Side-chain requirements of a minibinder directed at an endolysin

The target is an endolysin, possibly a single domain of it, with the sequence: MVEINNQRKAFLDMLAWSEGTDNGRQKTRNHGYDVIVGGELFTDYSDHPRKLVTLNPKLKSTGAGRYQLLSRWWDAYRKQLGLKDFSPKSQDAVALQQIKERGALPMIDRGDIRQAIDRCSNIWASLPGAGYGQFEHKADSLIAKFKEAGGTVREIDV

The starting design is a 71-residue minibinder with the sequence: ETLEERLMRVIREAGVFGVVEFLPQDGNIYLLVYVDLRRMSEKEQEKLKKKVEKVAGNNVKSVHLIPYMLQ

Predicted structure:
């Protein structure tokens, strides 16, 4: 299980803002942990809600939770990490494991956030460079959110 | 040869890597095909979807291509 620290928490908060689940505008009872893609909420954390939502005629998704994990990947990570539920703690654990697998944890810890975002761009469609044809935020906007969440960015002012 | 094995062969023959998920919802079974859509034109996607639909037949309600992401 990947441990949480201030930098990693700030990065998760940035991701939730990026995915639109915890951004001050999305209805949620708990910081986006209860959000199904498209905006509906769920109440049963015993498992991923596994709901296929039509977002438009060409786009369907099973994304759920604060970091919009797809049901297919939940099945894999639940088994890998030995998770018994889809609680907020379990959702954080999966997201941190995905970040670890991309090699981004050391980058986050030392404040190399632009590099960390780039390393994770294939995981979350809203990150710049993802290339999935969905809305993407600009890296500077994401870095600003990371700082607002209490993260420290390694600055090179030369 | 199982249905999943036939589906995986169709995906490989289309020249892409992918995985499948049989998703039960509201008394139906939906077939989700996770493939790297960034490397497929809309025409290629529709062609793959039609081939998969023929193999799946009446075993599923509908087939949907889902972006292949390591989430």

In the starting model, the binder lays its three strands across a site made mostly of loops and helices. Binder Leu23, Tyr30, Leu32 and His64 gather around target Leu52, with His64 also reaching target Lys60. Binder Val19, Glu21 and Tyr34 face the target helix bearing Ser71, Arg72 and Trp73. The end of the third strand and the C-terminal loop extend toward target Ile123, Ala125 and Tyr132. All structures here are models, and each verdict of stronger, weaker or unchanged binding comes from calculation, not measurement. Mutations always refer to the binder.

Candidate 1 combines p.Glu21Leu and p.Gln71Val and is predicted to impair binding severely. In the starting design, Glu21 on the binder's first strand hydrogen-bonds to target Ser71 and lies against target Arg72, while the binder's terminal Gln71 touches target Ile123. Both replacements remove hydrogen-bonding groups, but the variant cannot be placed reliably on the target, and this pair alone does not separate their effects.

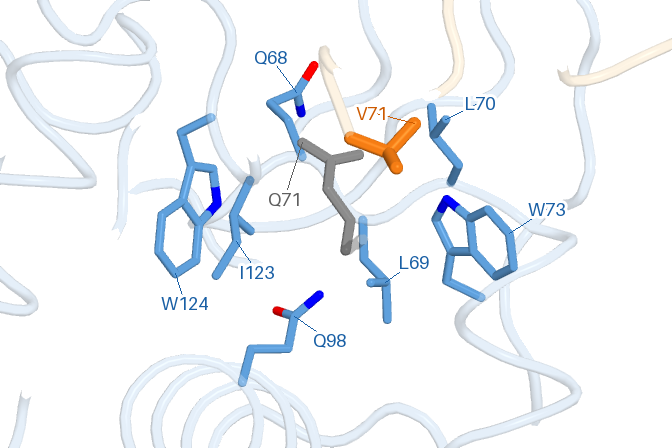
The p.Gln71Val mutation overlaid on the earlier pose, with the old side chain in gray, the new one in orange and target residues, including Gln98 and Ile123, in blue. These views use one predicted model apiece and draw its polar contacts as dashes; the text goes by what most predictions agree on, which may be fewer bonds.

Candidate 2, p.Pro67Asp, is strongly disfavored by the calculation relative to the starting design. Binder Pro67, on the third strand, rests against target Tyr132. Aspartate exchanges a rigid, nonpolar ring for a charge, but no dependable complex emerges to show why that is costly in this sequence.

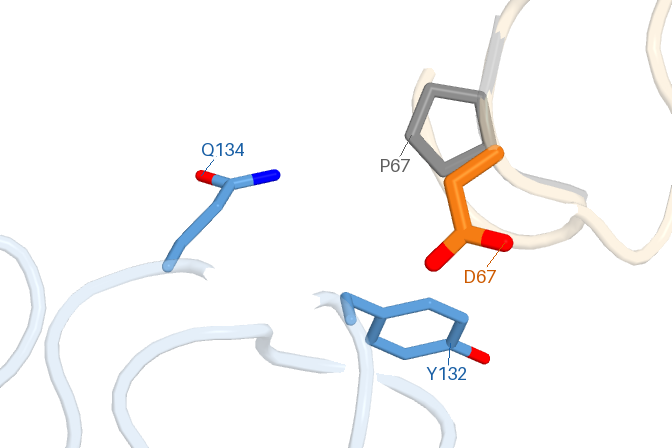
The p.Pro67Asp mutation superimposed on the earlier pose beside target Tyr132 and Gln134.

Candidate 3 carries p.Gln71Val alone and underperforms the starting design in silico by a wide margin. Where glutamine touches target Ile123, the valine variant has no trustworthy placement. A short, branched side chain may lack the reach or polarity needed here, and this mutation would suffice to account for candidate 1.

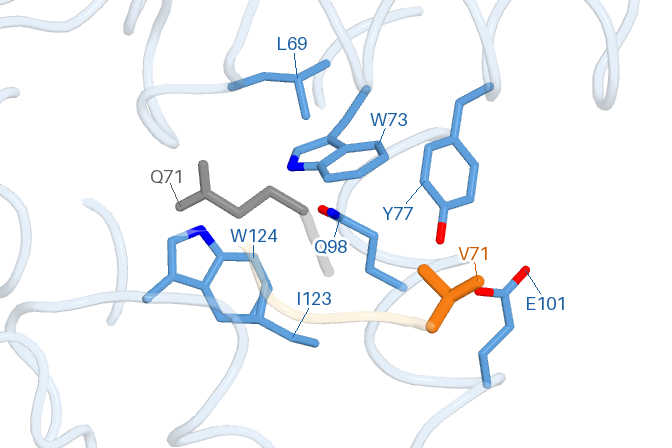
The p.Gln71Val mutation laid onto the earlier pose among target Leu69, Trp73, Gln98 and Ile123.

With p.Ile66Glu, candidate 4 is predicted to bind more weakly than the starting design. Ile66, on the binder's third strand, only grazes target Lys60 and Leu70. A glutamate might in principle pair with the lysine, but the model is too uncertain to show this, and the position may instead prefer a nonpolar side chain.

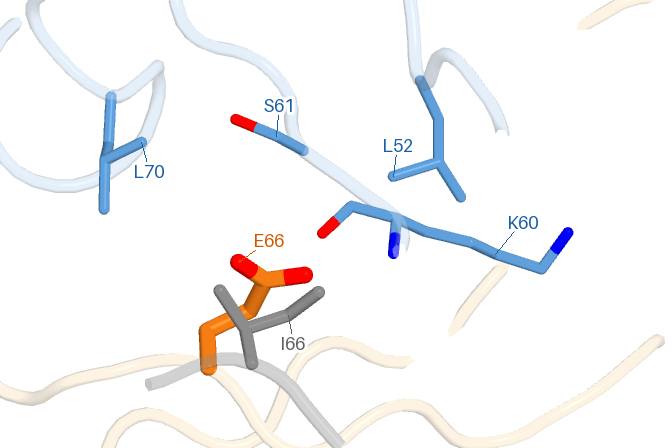
The p.Ile66Glu mutation with target Leu52, Lys60, Ser61 and Leu70.

Candidate 5 pairs p.Glu21His with p.Tyr68Leu, and the calculation heavily disfavors it. Besides altering the partner of target Ser71, it replaces binder Tyr68, a loop residue that leans on target Trp73 and makes a backbone hydrogen bond to target Tyr132. The new contacts cannot be assigned, and the effect of losing the aromatic ring is not isolated.

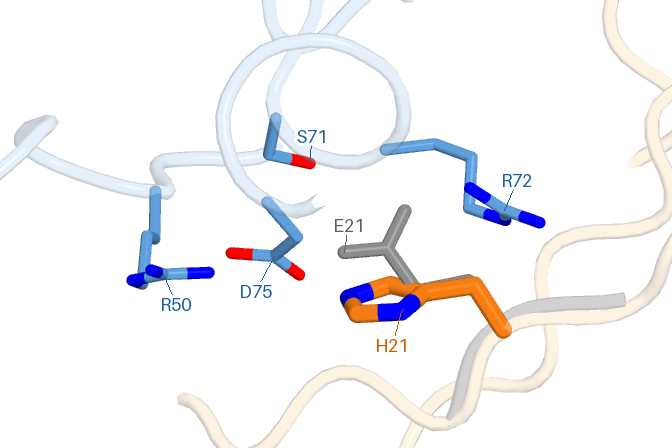
The p.Glu21His mutation overlaid on the earlier pose near target Arg50, Ser71, Arg72 and Asp75.

Candidate 6, p.Glu21His by itself, is predicted to bind far more weakly than the starting design, with no well-defined binding mode. Binder Glu21 sits close to the like charge of target Asp75, so removing its carboxylate could seem helpful. The result suggests that the hydrogen bond to target Ser71, and perhaps attraction to the target's nearby arginines, outweighs that repulsion.

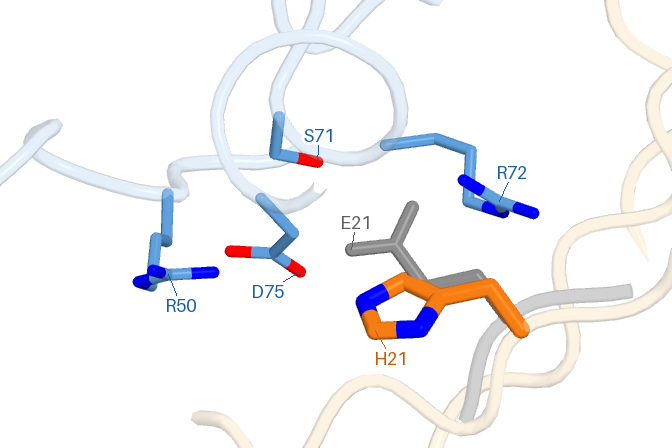
Target Arg50, Ser71, Arg72 and Asp75 around p.Glu21His, shown on the earlier pose.

Candidate 7 introduces p.Ile66Leu and is predicted to improve binding, becoming the best design so far. Leucine settles against target Lys60, which isoleucine only brushes. Elsewhere, binder Leu23 gains contact with target Arg50, and binder Gln71 with target Gln68 and Leu70, while binder Tyr34 loses target Leu70. Read alongside candidate 4, this suggests that position 66 suits a nonpolar group shaped to meet the hydrocarbon stem of the lysine.

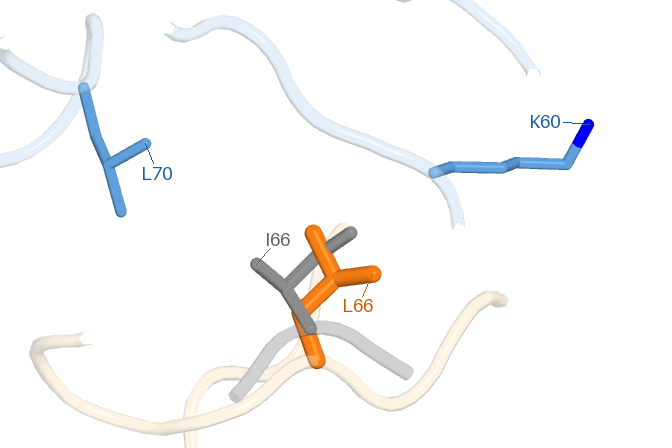
The p.Ile66Leu mutation beside target Lys60 and Leu70.

Candidate 8 adds p.His64Glu and outperforms candidate 7 in silico, so the best design so far now carries Glu64 and Leu66. Both histidine and glutamate at this third-strand position lie against target Lys60. A negative charge near the lysine is a plausible advantage, although no salt bridge appears in the model.

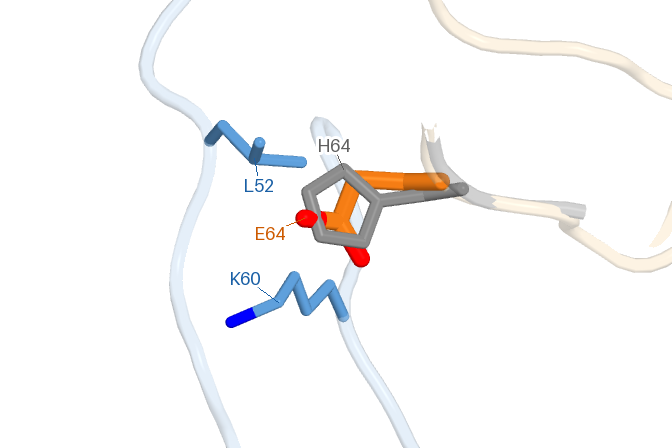
The p.His64Glu mutation with target Leu52 and Lys60.

In candidate 9, p.Leu23Ser is predicted to impair binding greatly relative to candidate 8. Leu23 on the binder's first strand contacts target Arg50 and Leu52, whereas the serine variant finds no convincing position. Serine is probably too small and polar to cover that surface.

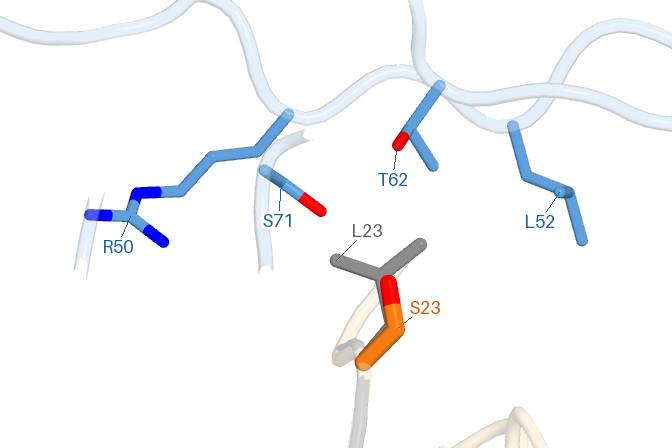
The p.Leu23Ser mutation superimposed on the earlier pose with target Arg50, Leu52, Thr62 and Ser71.

Candidate 10, with p.Met69Lys and p.Gln71His, falls far short of candidate 8 in silico. In the best design so far, binder Met69 lies against target Trp73 and Ile123. Binder Gln71 nestles among target Gln68, Leu69, Leu70 and Ile123, hydrogen-bonds to target Gln98, and pairs its backbone with those of target Ile123 and Ala125. After mutation, Lys69 touches target Leu70 instead, and His71 holds no persistent contact. Binder Leu70 also leaves target Ala125 and Tyr132, and binder Glu21 loses a hydrogen bond to the backbone of target Arg72. The terminal loop appears to be dislodged, though either mutation could be responsible.

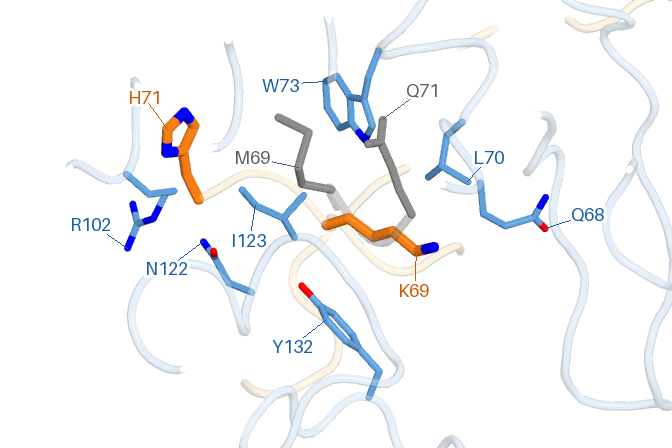
The p.Met69Lys and p.Gln71His mutations, with the old binder laid onto the new pose, near target Gln68, Leu70, Trp73 and Ile123.

Candidate 11 carries p.Val19Pro and is predicted to bind much more weakly. Proline keeps the contacts that valine makes with target Arg72 and Trp73, and binder Glu42 even gains a salt bridge to target Lys58, so the contacts do not explain the result. Proline lacks a backbone amide hydrogen and may strain the binder's first strand.

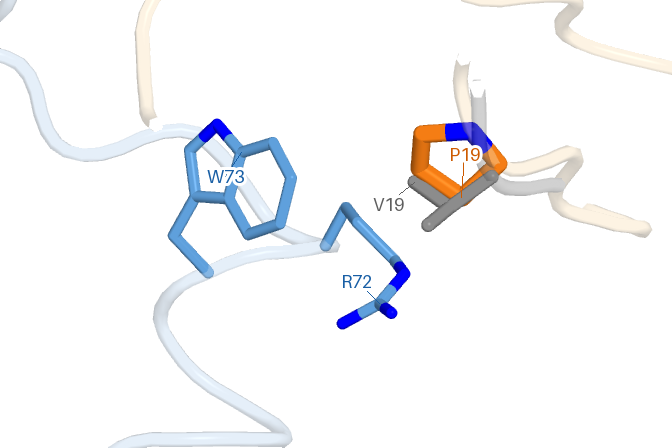
The p.Val19Pro mutation against target Arg72 and Trp73.

Candidate 12, p.Gln25Gly, is also strongly disfavored by the calculation. Gln25 on the binder's first strand hydrogen-bonds to the backbone of target Leu52. Glycine makes no lasting contact, and binder Tyr30 loses its hold on the same leucine. The glutamine therefore seems to secure this part of the interface, although the flexibility of glycine may also loosen the strand.

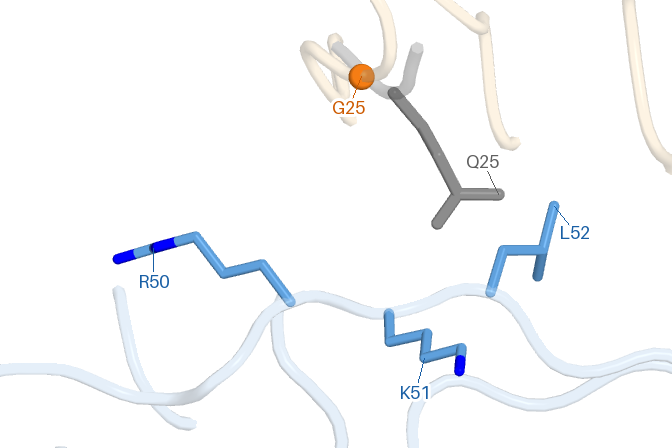
The p.Gln25Gly mutation beside target Arg50, Lys51 and Leu52.

Candidate 13 combines p.Met69Val and p.Leu70Phe and underperforms candidate 8 in silico. Binder residue 69 gives up target Trp73 and Ile123, instead touching target Tyr132 and making a backbone hydrogen bond to it. Binder residue 70 keeps target Ala125 but trades Tyr132 for Gln134, and binder Gln71 gains target Trp124. These gains may not repay the loss of the long methionine, but the two mutations are not tested apart.

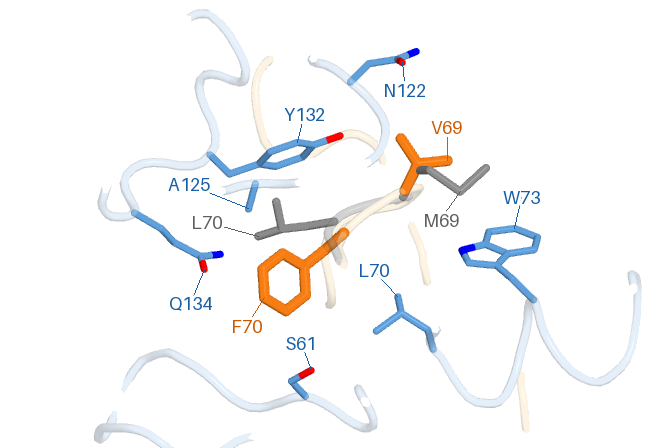
The p.Met69Val and p.Leu70Phe mutations among target Trp73, Ala125, Tyr132 and Gln134.

Together, p.Leu32Phe and p.Leu70Lys in candidate 14 are predicted to impair binding sharply. Leu32 on the binder's second strand contacts target Leu52, and binder Leu70 contacts target Ala125 and Tyr132. Crowding at the former site or charge at the latter could be responsible, but the modelled complex is too uncertain to tell.

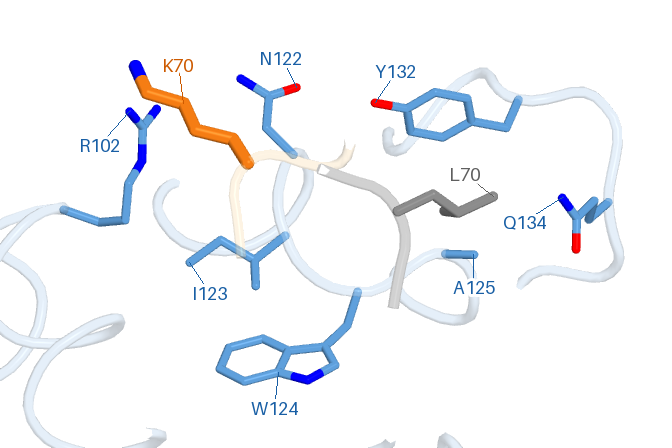
The p.Leu70Lys mutation overlaid on the earlier pose near target Asn122, Ile123, Ala125 and Tyr132.

Candidate 15 joins p.Pro67Asp with p.Leu70Gly and is predicted to bind more tightly than candidate 8, replacing it as the best design so far. Binder Asp67 rests on target Tyr132, as proline does. Binder Gly70 gives up the leucine's contacts and forms a main-chain hydrogen bond with the backbone of target Ile123. Salt bridges appear from binder Glu21 to target Arg50 and from binder Glu42 to target Lys58, and binder Arg38 gains a hydrogen bond to target Asn122. Glycine may let the loop adopt a closer-fitting conformation, but neither mutation can be credited alone. Because p.Pro67Asp is strongly disfavored in candidate 2, its effect appears to depend on context, which now includes Glu64, Leu66 and Gly70.

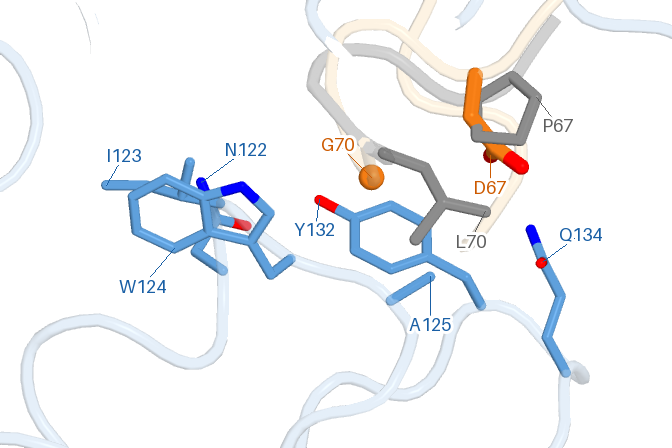
The p.Pro67Asp and p.Leu70Gly mutations with target Asn122, Ile123, Ala125 and Tyr132.

Candidate 16 applies p.Glu64Asn to this design and underperforms it substantially in silico. Asparagine stays against target Lys60 and even hydrogen-bonds to it, but the bonds from binder Arg38 to target Asn122 and from binder Gly70 to target Ile123 disappear. Glutamate is thus favored over both histidine and asparagine, which suggests that negative charge matters more here than a local hydrogen bond.

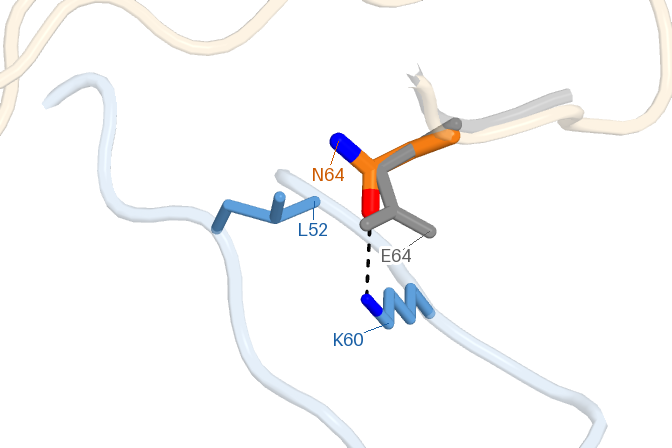
The p.Glu64Asn mutation beside target Leu52 and Lys60.

The best design overall is candidate 15, which carries p.His64Glu, p.Ile66Leu, p.Pro67Asp and p.Leu70Gly. Its interface is modelled with confidence, and it is predicted to bind far more tightly than the starting design.

Its sequence is: ETLEERLMRVIREAGVFGVVEFLPQDGNIYLLVYVDLRRMSEKEQEKLKKKVEKVAGNNVKSVELLDYMGQ

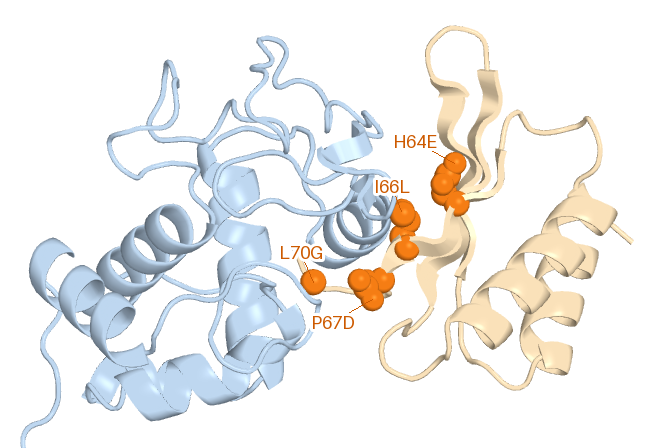
The whole final complex, with the target in pale blue, the binder in pale orange and the side chains that differ from the start as orange spheres.

Taken together, the predictions favor a binder that covers target Leu52 with the hydrophobic side chains of Leu23, Tyr30 and Leu32, while binder Gln25 hydrogen-bonds to its backbone. At the target helix, they favor binder Val19 against Arg72 and Trp73, and a glutamate at binder position 21 that reaches target Ser71 and Arg50. Target Lys60 is best met by glutamate at position 64 and leucine at 66. In the binder's terminal loop, the preferred arrangement places Tyr68 and Met69 on target Trp73 and Gln71 against target Gln98, Ile123 and Ala125, with binder Asp67 and Gly70 supported only as a pair. The calculations argue against proline at 19, histidine at 21, very small side chains at 23 or 25, a neutral residue at 64, an acid at 66 and valine at 71.